A nanobody against a methylated-DNA methyltransferase DNA-binding domain

The starting design was a 125-residue nanobody that sat with its CDR2 and CDR3 across a patch of loops and helices on its target, a Gammaproteobacteria protein containing a methylated-DNA-[protein]-cysteine S-methyltransferase DNA-binding domain. All structures and outcomes here were predicted by computer, not measured.

Target sequence: MNPEFREAVYQIIAAIPPGKVSSYGAVARQAGFPHHARFVGRLMSQLPEDTRLPWHRVLRSDRHIALVGTPAGQIQIQRLRDENIPVINDRVPKPYFLVPQ

Starting nanobody: DVQLVESGGGLVQAGGSLRLSCAASGFTSSNGEMYWGRQAPGKGREWVSGITLLRGVHAYASSVKGRFTISRDNAKNTLYLQMNNLKPEDTALYYCAKGPYFPGRMSELDEFAYWGQGTQVTVSS

Modelled complex:
């Protein structure tokens, strides 16, 4: 994995403010590699369970929670709701996305 | 290096119970998730229940919630699935898996997981 891409991805995710979300594709584009959305997912899978990185603010570009039903998916939904971001039918409404899709 | 060995499957009448075990070795990390999946003949894989390795946060598929209980014994590095009130539709090959906590996409969960061989559960009506 390119270490410059890894650091850029983590910095971009860390900068997503409370109450807003981004997508794997948007993070990859901001990191300079617009076709690397799956590598963003891979990098996130390397985070420890107790990470302070706001991984819960990163969704699929179609606004769905990636792993609904799993423990990580349930935690993601709860953390979004704790920030007053609604999750309706496993999707976050468009106005909560940090950048236009 | 990572090895997962399931046991405890068998033939049981509807309404009965079974307890599955998954003996795990080759990792000592408290990072990631362990889970049970199942596959019935001619059907796709179904995620059944999972538990996180650091904090023990657990979840269940809606089809088994209230009937199945996931637990683990950290000292023995063993994952359990207590299955109560079994139904014929629970018939499947049950497998244990260890994967990442934050997979990026659903298709990557299977790609990054280590899998056991499985144990057969057959529920007769």
């Amino acid at each position: 994995m390119n270490p410059e891409f890894r650091e850029a991805v983590y910095q971009i995710i860390a900068a997503i403010p409370p109450g807003k979300v981004s997508s794997y594709g948007a993070v990859a584009r901001q990191a300079g590699f617009p076709h690397h959305a799956r590598f963003v997912g891979r990098l996130m899978s390397q985070l420890p369970e107790d990470t302070r990185l706001p991984w819960h603010r990163v969704l699929r570009s179609d606004r769905h929670i990636a792993l609904v039903g799993t423990p990580a998916g349930q935690i993601q939904i709860q953390r979004l709701r704790d920030e007053n971001i609604p999750v309706i039918n496993d999707r976050v409404p468009k106005p909560y996305f940090l950048v236009p899709q | 290096d990572v090895q997962l060995v399931e046991s405890g499957g068998g033939l049981v009448q509807a309404g009965g119970s079974l307890r599955l075990s998954c003996a795990a070795s080759g990792f000592t990390s408290s990072n990631g998730e362990m889970y049970w999946g199942r596959q019935a003949p001619g059907k796709g894989r179904e995620w059944v229940s999972g538990i996180t390795l650091l904090r023990g946060v657990h979840a269940y598929a809606s089809s088994v919630k209230g009937r199945f209980t996931i637990s683990r014994d950290n000292a023995k590095n063993t994952l359990y699935l207590q299955m109560n009130n079994l139904k014929p539709e629970d018939t499947a090959l049950y497998y244990c898996a260890k994967g990442p906590y934050f997979p990026g996409r659903m298709s990557e969960l299977d790609e990054f997981a280590y899998w056991g061989q499985g144990t057969q559960v057959t529920v007769s009506s």

With each chain numbered sequentially, CDR2 residues Thr52, Leu54 and Arg55 hydrogen-bonded to the target's Glu49, while framework Trp47 lay across target Gly69, Thr70 and Pro71. From CDR3, Tyr101 and Phe102 both pressed against target Trp55.

The first mutant, Y101F, removed the hydroxyl from a ring touching target Glu49, Trp55, Ala72 and Ile75. The modelled interface improved greatly, and this became the working design. Phe101 kept the same neighbours, and the backbone of binder His58 gained a hydrogen bond to target Gln74. This largely nonpolar site probably penalized burying a hydroxyl with no partner.

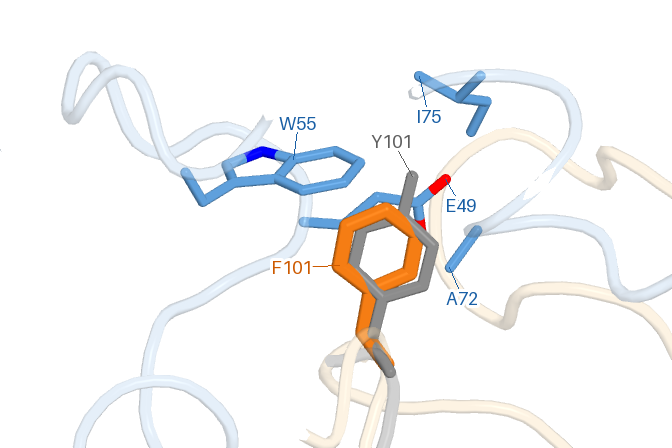
Y101F, with the old side chain gray, the new one orange, and target Glu49, Trp55, Ala72 and Ile75 blue. These views use one predicted model apiece and draw its polar contacts as dashes; the text counts only contacts that most of the models share.

Next door, F102P replaced the ring resting on target Met44 and Trp55. The modelled interface deteriorated sharply, and no reliable pose emerged. Proline restricts the backbone and lacks an amide hydrogen, either of which might have disturbed CDR3.

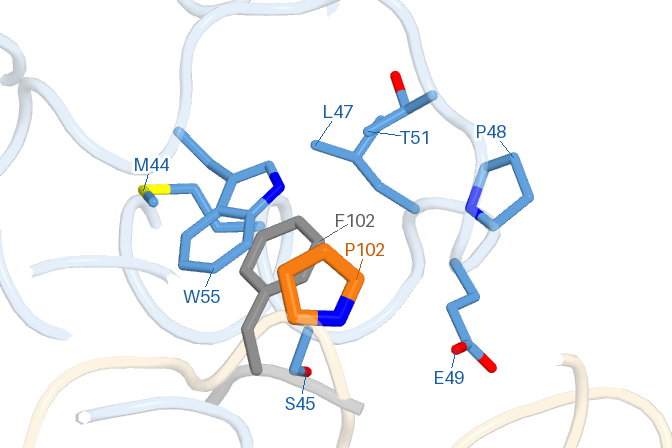
F102P beside target Met44, Ser45 and Trp55.

E33L/F102V exchanged that same ring for valine and changed a CDR1 glutamate lying against target Pro71. This improved the modelled interface, and both mutations were kept. Leu33 still met Pro71, Val102 still reached Met44 and Trp55, and binder Trp47 gained a hydrogen bond to the target's Gly69 backbone. Leucine plausibly suited a proline ring better than a carboxylate did, though neither mutation was tested alone.

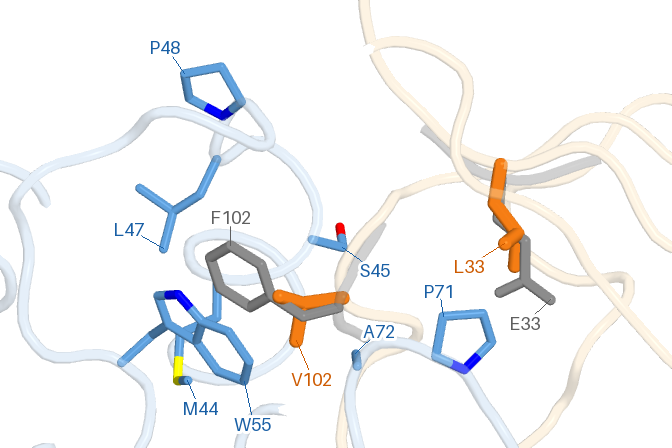
E33L/F102V with target Met44, Trp55 and Pro71.

G32N/P100S altered a CDR1 glycine that grazed target Glu49 and a CDR3 proline on target Ser45. A large deterioration of the modelled interface followed, leaving no dependable placement. Glycine and proline both shape backbones in unusual ways, so either loop may have lost its conformation.

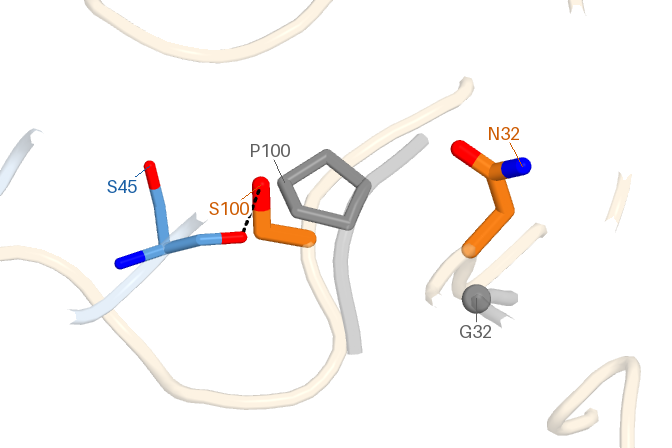
G32N/P100S near target Ser45.

G32R/R105M changed the same glycine along with a CDR3 arginine close to the like-charged target Arg60. The modelled interface deteriorated. Met105 settled against target Tyr24, Ala37 and Arg38, but Arg32 found no lasting partner, and binder His58 lost its bond to target Gln74. Giving position 32 a side chain may have cost more than relieving the repulsion gained.

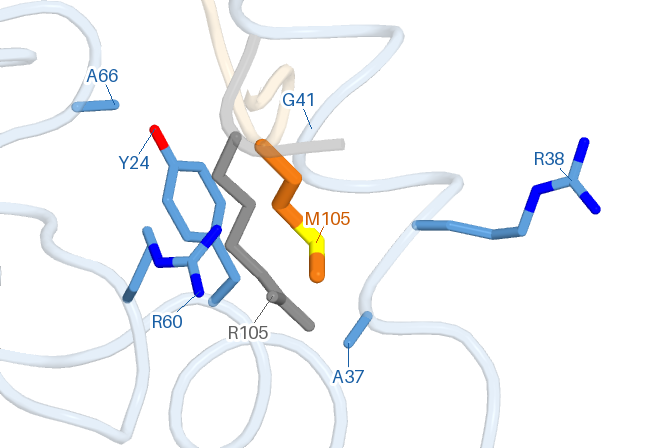
R105M among target Tyr24, Ala37, Arg38 and Arg60.

In G32Y/L54V, the glycine changed together with Leu54, which lay against target Glu49 and Asp50 and bonded to Glu49 through its backbone. The modelled interface deteriorated severely, and the nanobody could not be placed with confidence. Bulk at 32 or branching near the backbone at 54 could have been responsible.

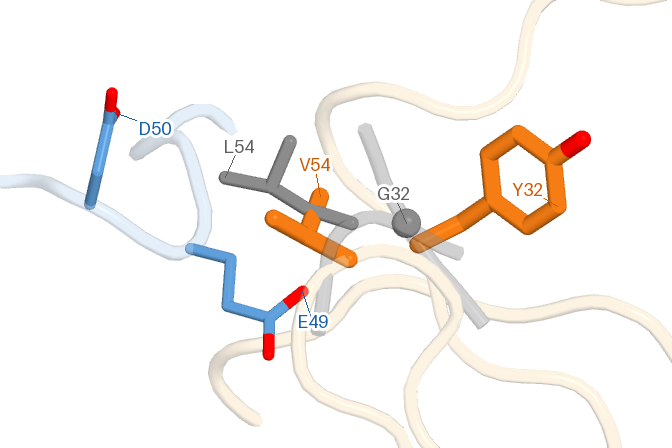
G32Y/L54V with target Glu49 and Asp50.

T52R replaced the small threonine that hydrogen-bonded to target Glu49 and touched Pro71. Here the modelled interface deteriorated greatly. The nanobody adopted a different pose, with Arg52 forming a salt bridge to target Glu7. Although its charge complemented Glu49, arginine was probably too long for the original site.

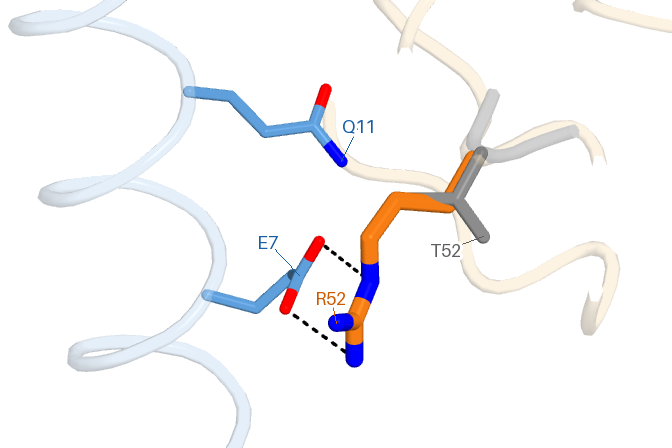
T52R with target Glu7 and Gln11, the earlier binder overlaid on the mutant's pose.

L54I merely moved a methyl group in the residue contacting target Glu49 and Asp50. The result was a steep deterioration of the modelled interface. Ile54 held on to Glu49, backbone bond included, but no longer touched Asp50. Branching at the beta carbon may fit this loop poorly, though so small a contact change hardly explains the size of the effect.

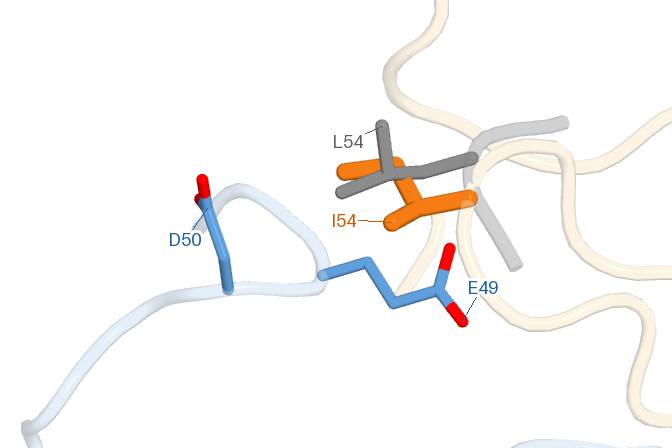
L54I beside target Glu49 and Asp50.

N31I/T52K changed a CDR1 asparagine resting on target Pro48 and the threonine bonded to target Glu49. The modelled interface deteriorated badly, with no trustworthy pose to inspect. As with arginine, losing the compact hydroxyl-bearing residue at 52 was a likely cause, although Ile31 may have contributed.

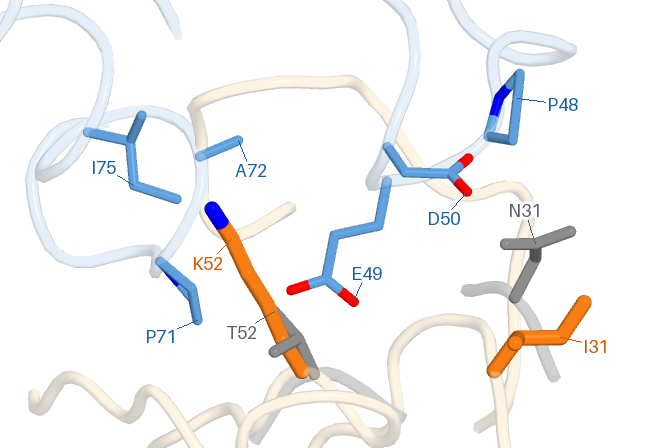
N31I/T52K overlaid on the working design's pose, with target Pro48, Glu49 and Pro71.

L54K/A59L put lysine at the position facing target Glu49 and Asp50 and enlarged an alanine on target Thr70 and Pro71. Together they made the modelled interface deteriorate. Lys54 did form a salt bridge with Asp50, and Leu59 traded Thr70 for Ile75. Surrounding contacts shifted, however, and despite some gains, binder Trp47 lost its bond to target Gly69 and binder Thr52 left Pro71. The larger residue at 59 may have displaced its neighbours.

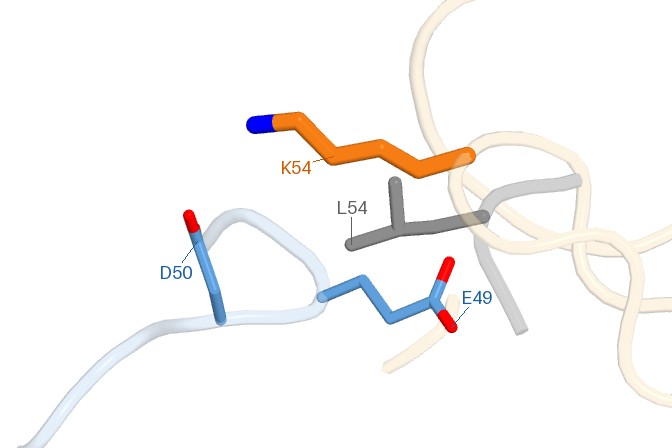
L54K facing target Glu49 and Asp50.

G50M added a long side chain to a CDR2 glycine that only brushed target Pro71. The modelled interface deteriorated markedly. Met50 reached target Pro71 and Ile75, and binder Met106 met target Thr70, but the bond from Trp47 to Gly69 was again lost. Glycine probably left room for this target loop to approach closely.

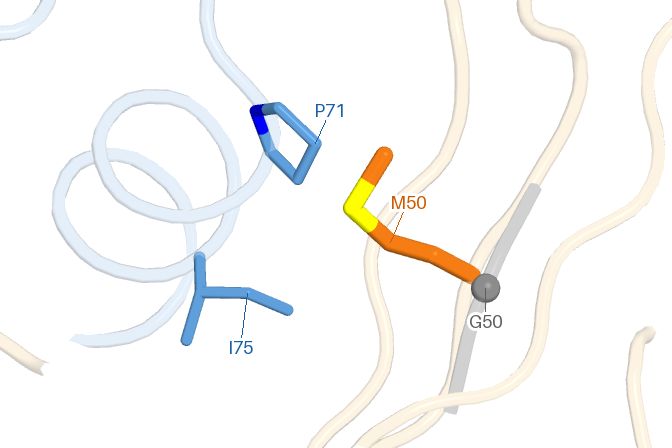
G50M with target Pro71 and Ile75, the earlier binder overlaid on the mutant's pose.

H58M/P100L replaced the histidine whose backbone bonded to target Gln74 and the proline on target Ser45. The modelled interface deteriorated with this pair. Both contacts survived, and CDR3 even added packing against target Ser45 and Trp55, so the contacts did not explain the result. Loss of proline's rigidity was one possibility.

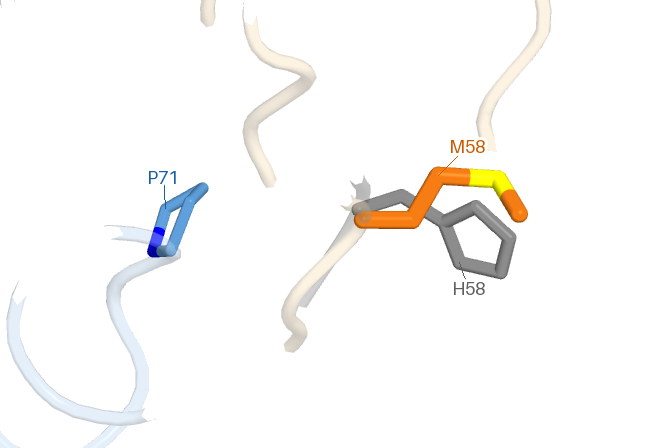
H58M near target Pro71.

P103V/F112Y changed two CDR3 residues, a proline on target Leu67 and a phenylalanine on target Arg42 and Ser45. The modelled interface improved, and the pair joined the working design. Val103 stayed on Leu67, while Tyr112 kept only Ser45. Elsewhere, binder Asn31 gained a hydrogen bond to the target's Glu49 backbone, and binder Val102 and Met106 picked up target Ala72 and Thr70, respectively. CDR3 may have settled more snugly, but the credit could not be divided between the mutations.

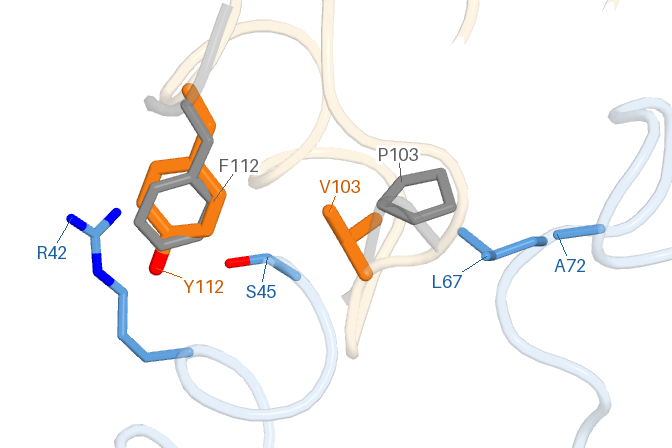
P103V/F112Y with target Arg42, Ser45 and Leu67.

V102P/V103I altered adjacent valines, the first now on target Trp55 and Ala72, the second on Leu67. This brought a large deterioration in the modelled interface. Pro102 moved to Leu67 while keeping Ala72, and Ile103 reached target Met44 and Trp55, its backbone bonding to Tyr24. Binder Trp47 and Tyr112 lost packing on target Gly69 and Ser45. The exchange of partners suggested a distorted loop.

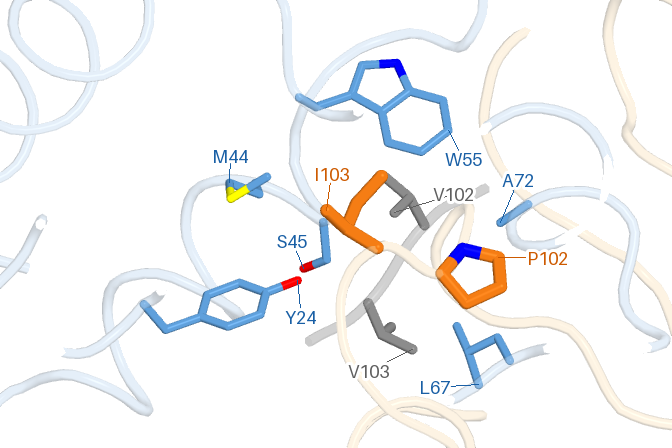
V102P/V103I among target Tyr24, Met44, Trp55, Leu67 and Ala72.

E108D shortened a CDR3 glutamate that skimmed target Arg38 and Gly41. The modelled interface was essentially unchanged, and the working design kept glutamate. Asp108 made no persistent contact, as might be expected of a peripheral position.

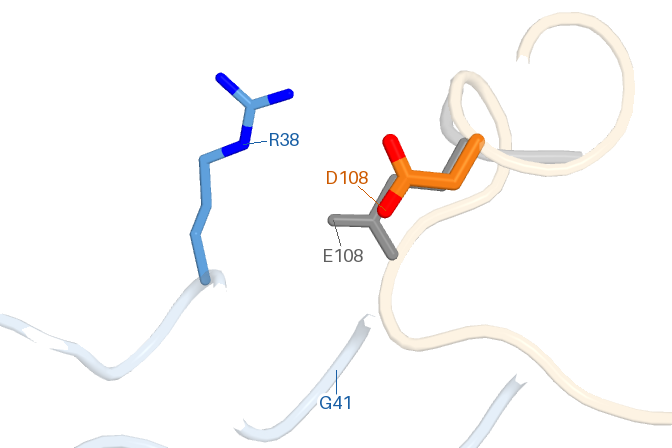
E108D near target Arg38 and Gly41.

T52E put an acid in place of the threonine between target Glu49 and Pro71. The modelled interface deteriorated heavily, and no convincing pose remained. Repulsion from Glu49 was plausible, but since positive residues had also fared poorly, excess length and the missing hydroxyl made a better common explanation.

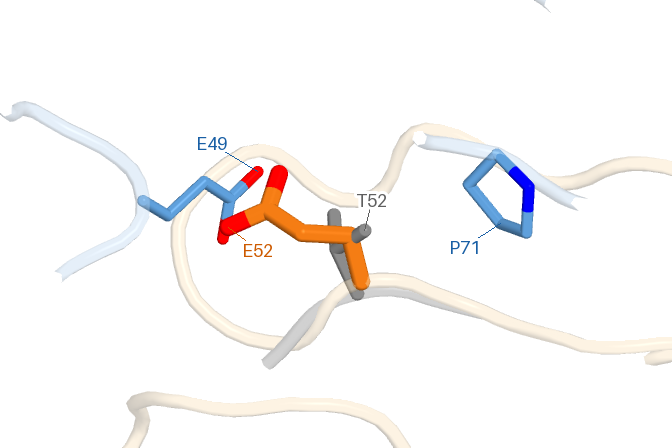
T52E overlaid on the working design's pose, with target Glu49 and Pro71.

L54I/F101H combined isoleucine at the position on target Glu49 and Asp50 with a polar ring at the one touching target Glu49, Trp55, Ala72 and Ile75. The modelled interface deteriorated. Both new residues retained only Glu49, though binder Leu53 gained a backbone bond to it. Histidine probably suited the nonpolar patch poorly, but L54I had already been harmful alone, so His101 could not be singled out.

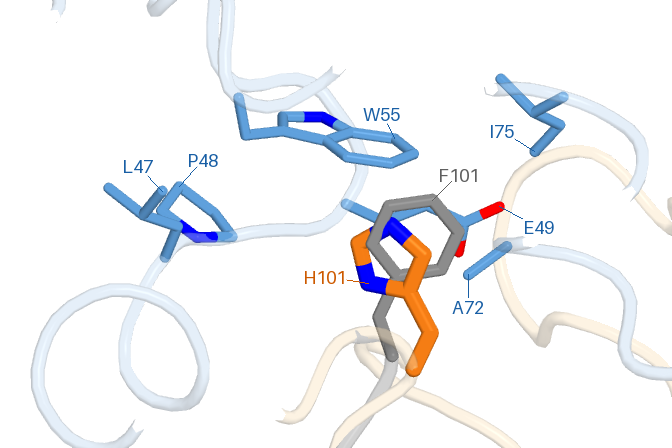
F101H with target Glu49, Trp55, Ala72 and Ile75.

V57I added one carbon to a CDR2 valine lying on target Pro71 and Ile75. The modelled interface stayed about level, and the mutation was not kept. Ile57 touched only Ile75, and binder Arg105 came near the like-charged target Arg60. Either branched hydrophobic residue apparently served here.

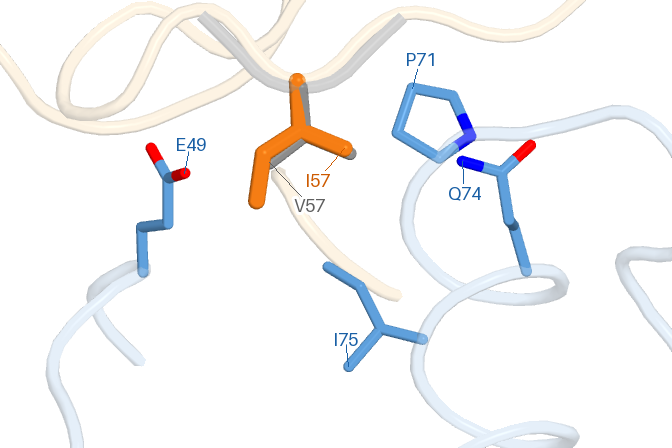
V57I beside target Pro71 and Ile75.

L54R/V102P replaced the leucine on target Glu49 and Asp50 and the valine on target Trp55 and Ala72. The modelled interface deteriorated sharply. Arg54 preserved the leucine's contacts, whereas Pro102 left Trp55 for Leu67, and binder Met106 and Tyr112 lost target Thr70 and Ser45. Proline was the likelier cause, since every mutant carrying it at 102 fared badly.

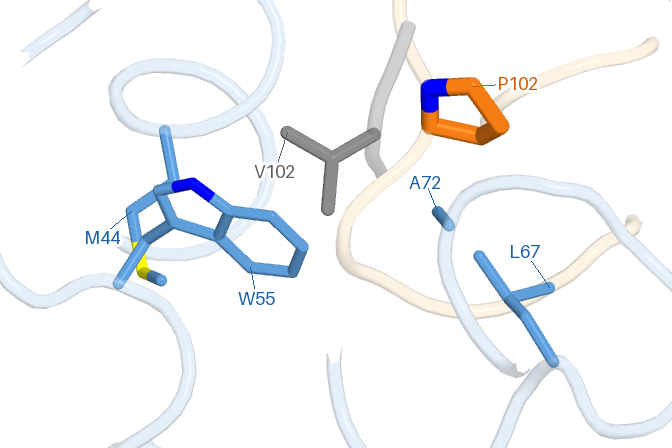
V102P with target Met44, Trp55, Leu67 and Ala72.

The best design overall carried E33L/Y101F/F102V/P103V/F112Y. Its modelled interface was confidently predicted and greatly improved over the start.

Final nanobody: DVQLVESGGGLVQAGGSLRLSCAASGFTSSNGLMYWGRQAPGKGREWVSGITLLRGVHAYASSVKGRFTISRDNAKNTLYLQMNNLKPEDTALYYCAKGPFVVGRMSELDEYAYWGQGTQVTVSS

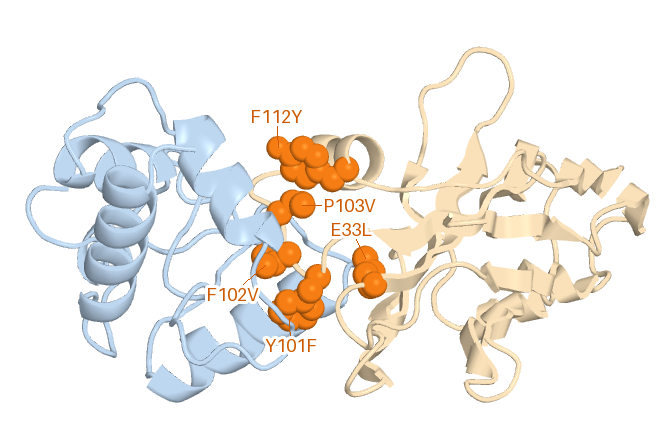
The final complex, with the target pale blue, the binder pale orange and side chains differing from the start as orange spheres.

Against this target, the predictions favored a nonpolar CDR3 surface over target Trp55, Leu67, Ala72 and Ile75. Phenylalanine over tyrosine at binder position 101 was the clearest gain. Valines at 102 and 103, tyrosine at 112 and leucine at 33, facing target Pro71, were favored as members of pairs. Around target Glu49 and Asp50, the models preferred a small hydrogen-bonding threonine at 52 and leucine at 54, supported by CDR2 backbone bonds. The target loop from Gly69 to Pro71 was best met by binder Trp47, with small residues at 50 and 59.

The predictions disfavored proline at 102, long charged residues at 52, beta-branching at 54 and bulk at 50. Replacing binder Gly32 or Pro100 also went poorly, though only paired mutations tested this, while conservative changes at 57 and 108 were tolerated. A new salt bridge or extra packing did not pay in the models when established contacts were disturbed to accommodate it.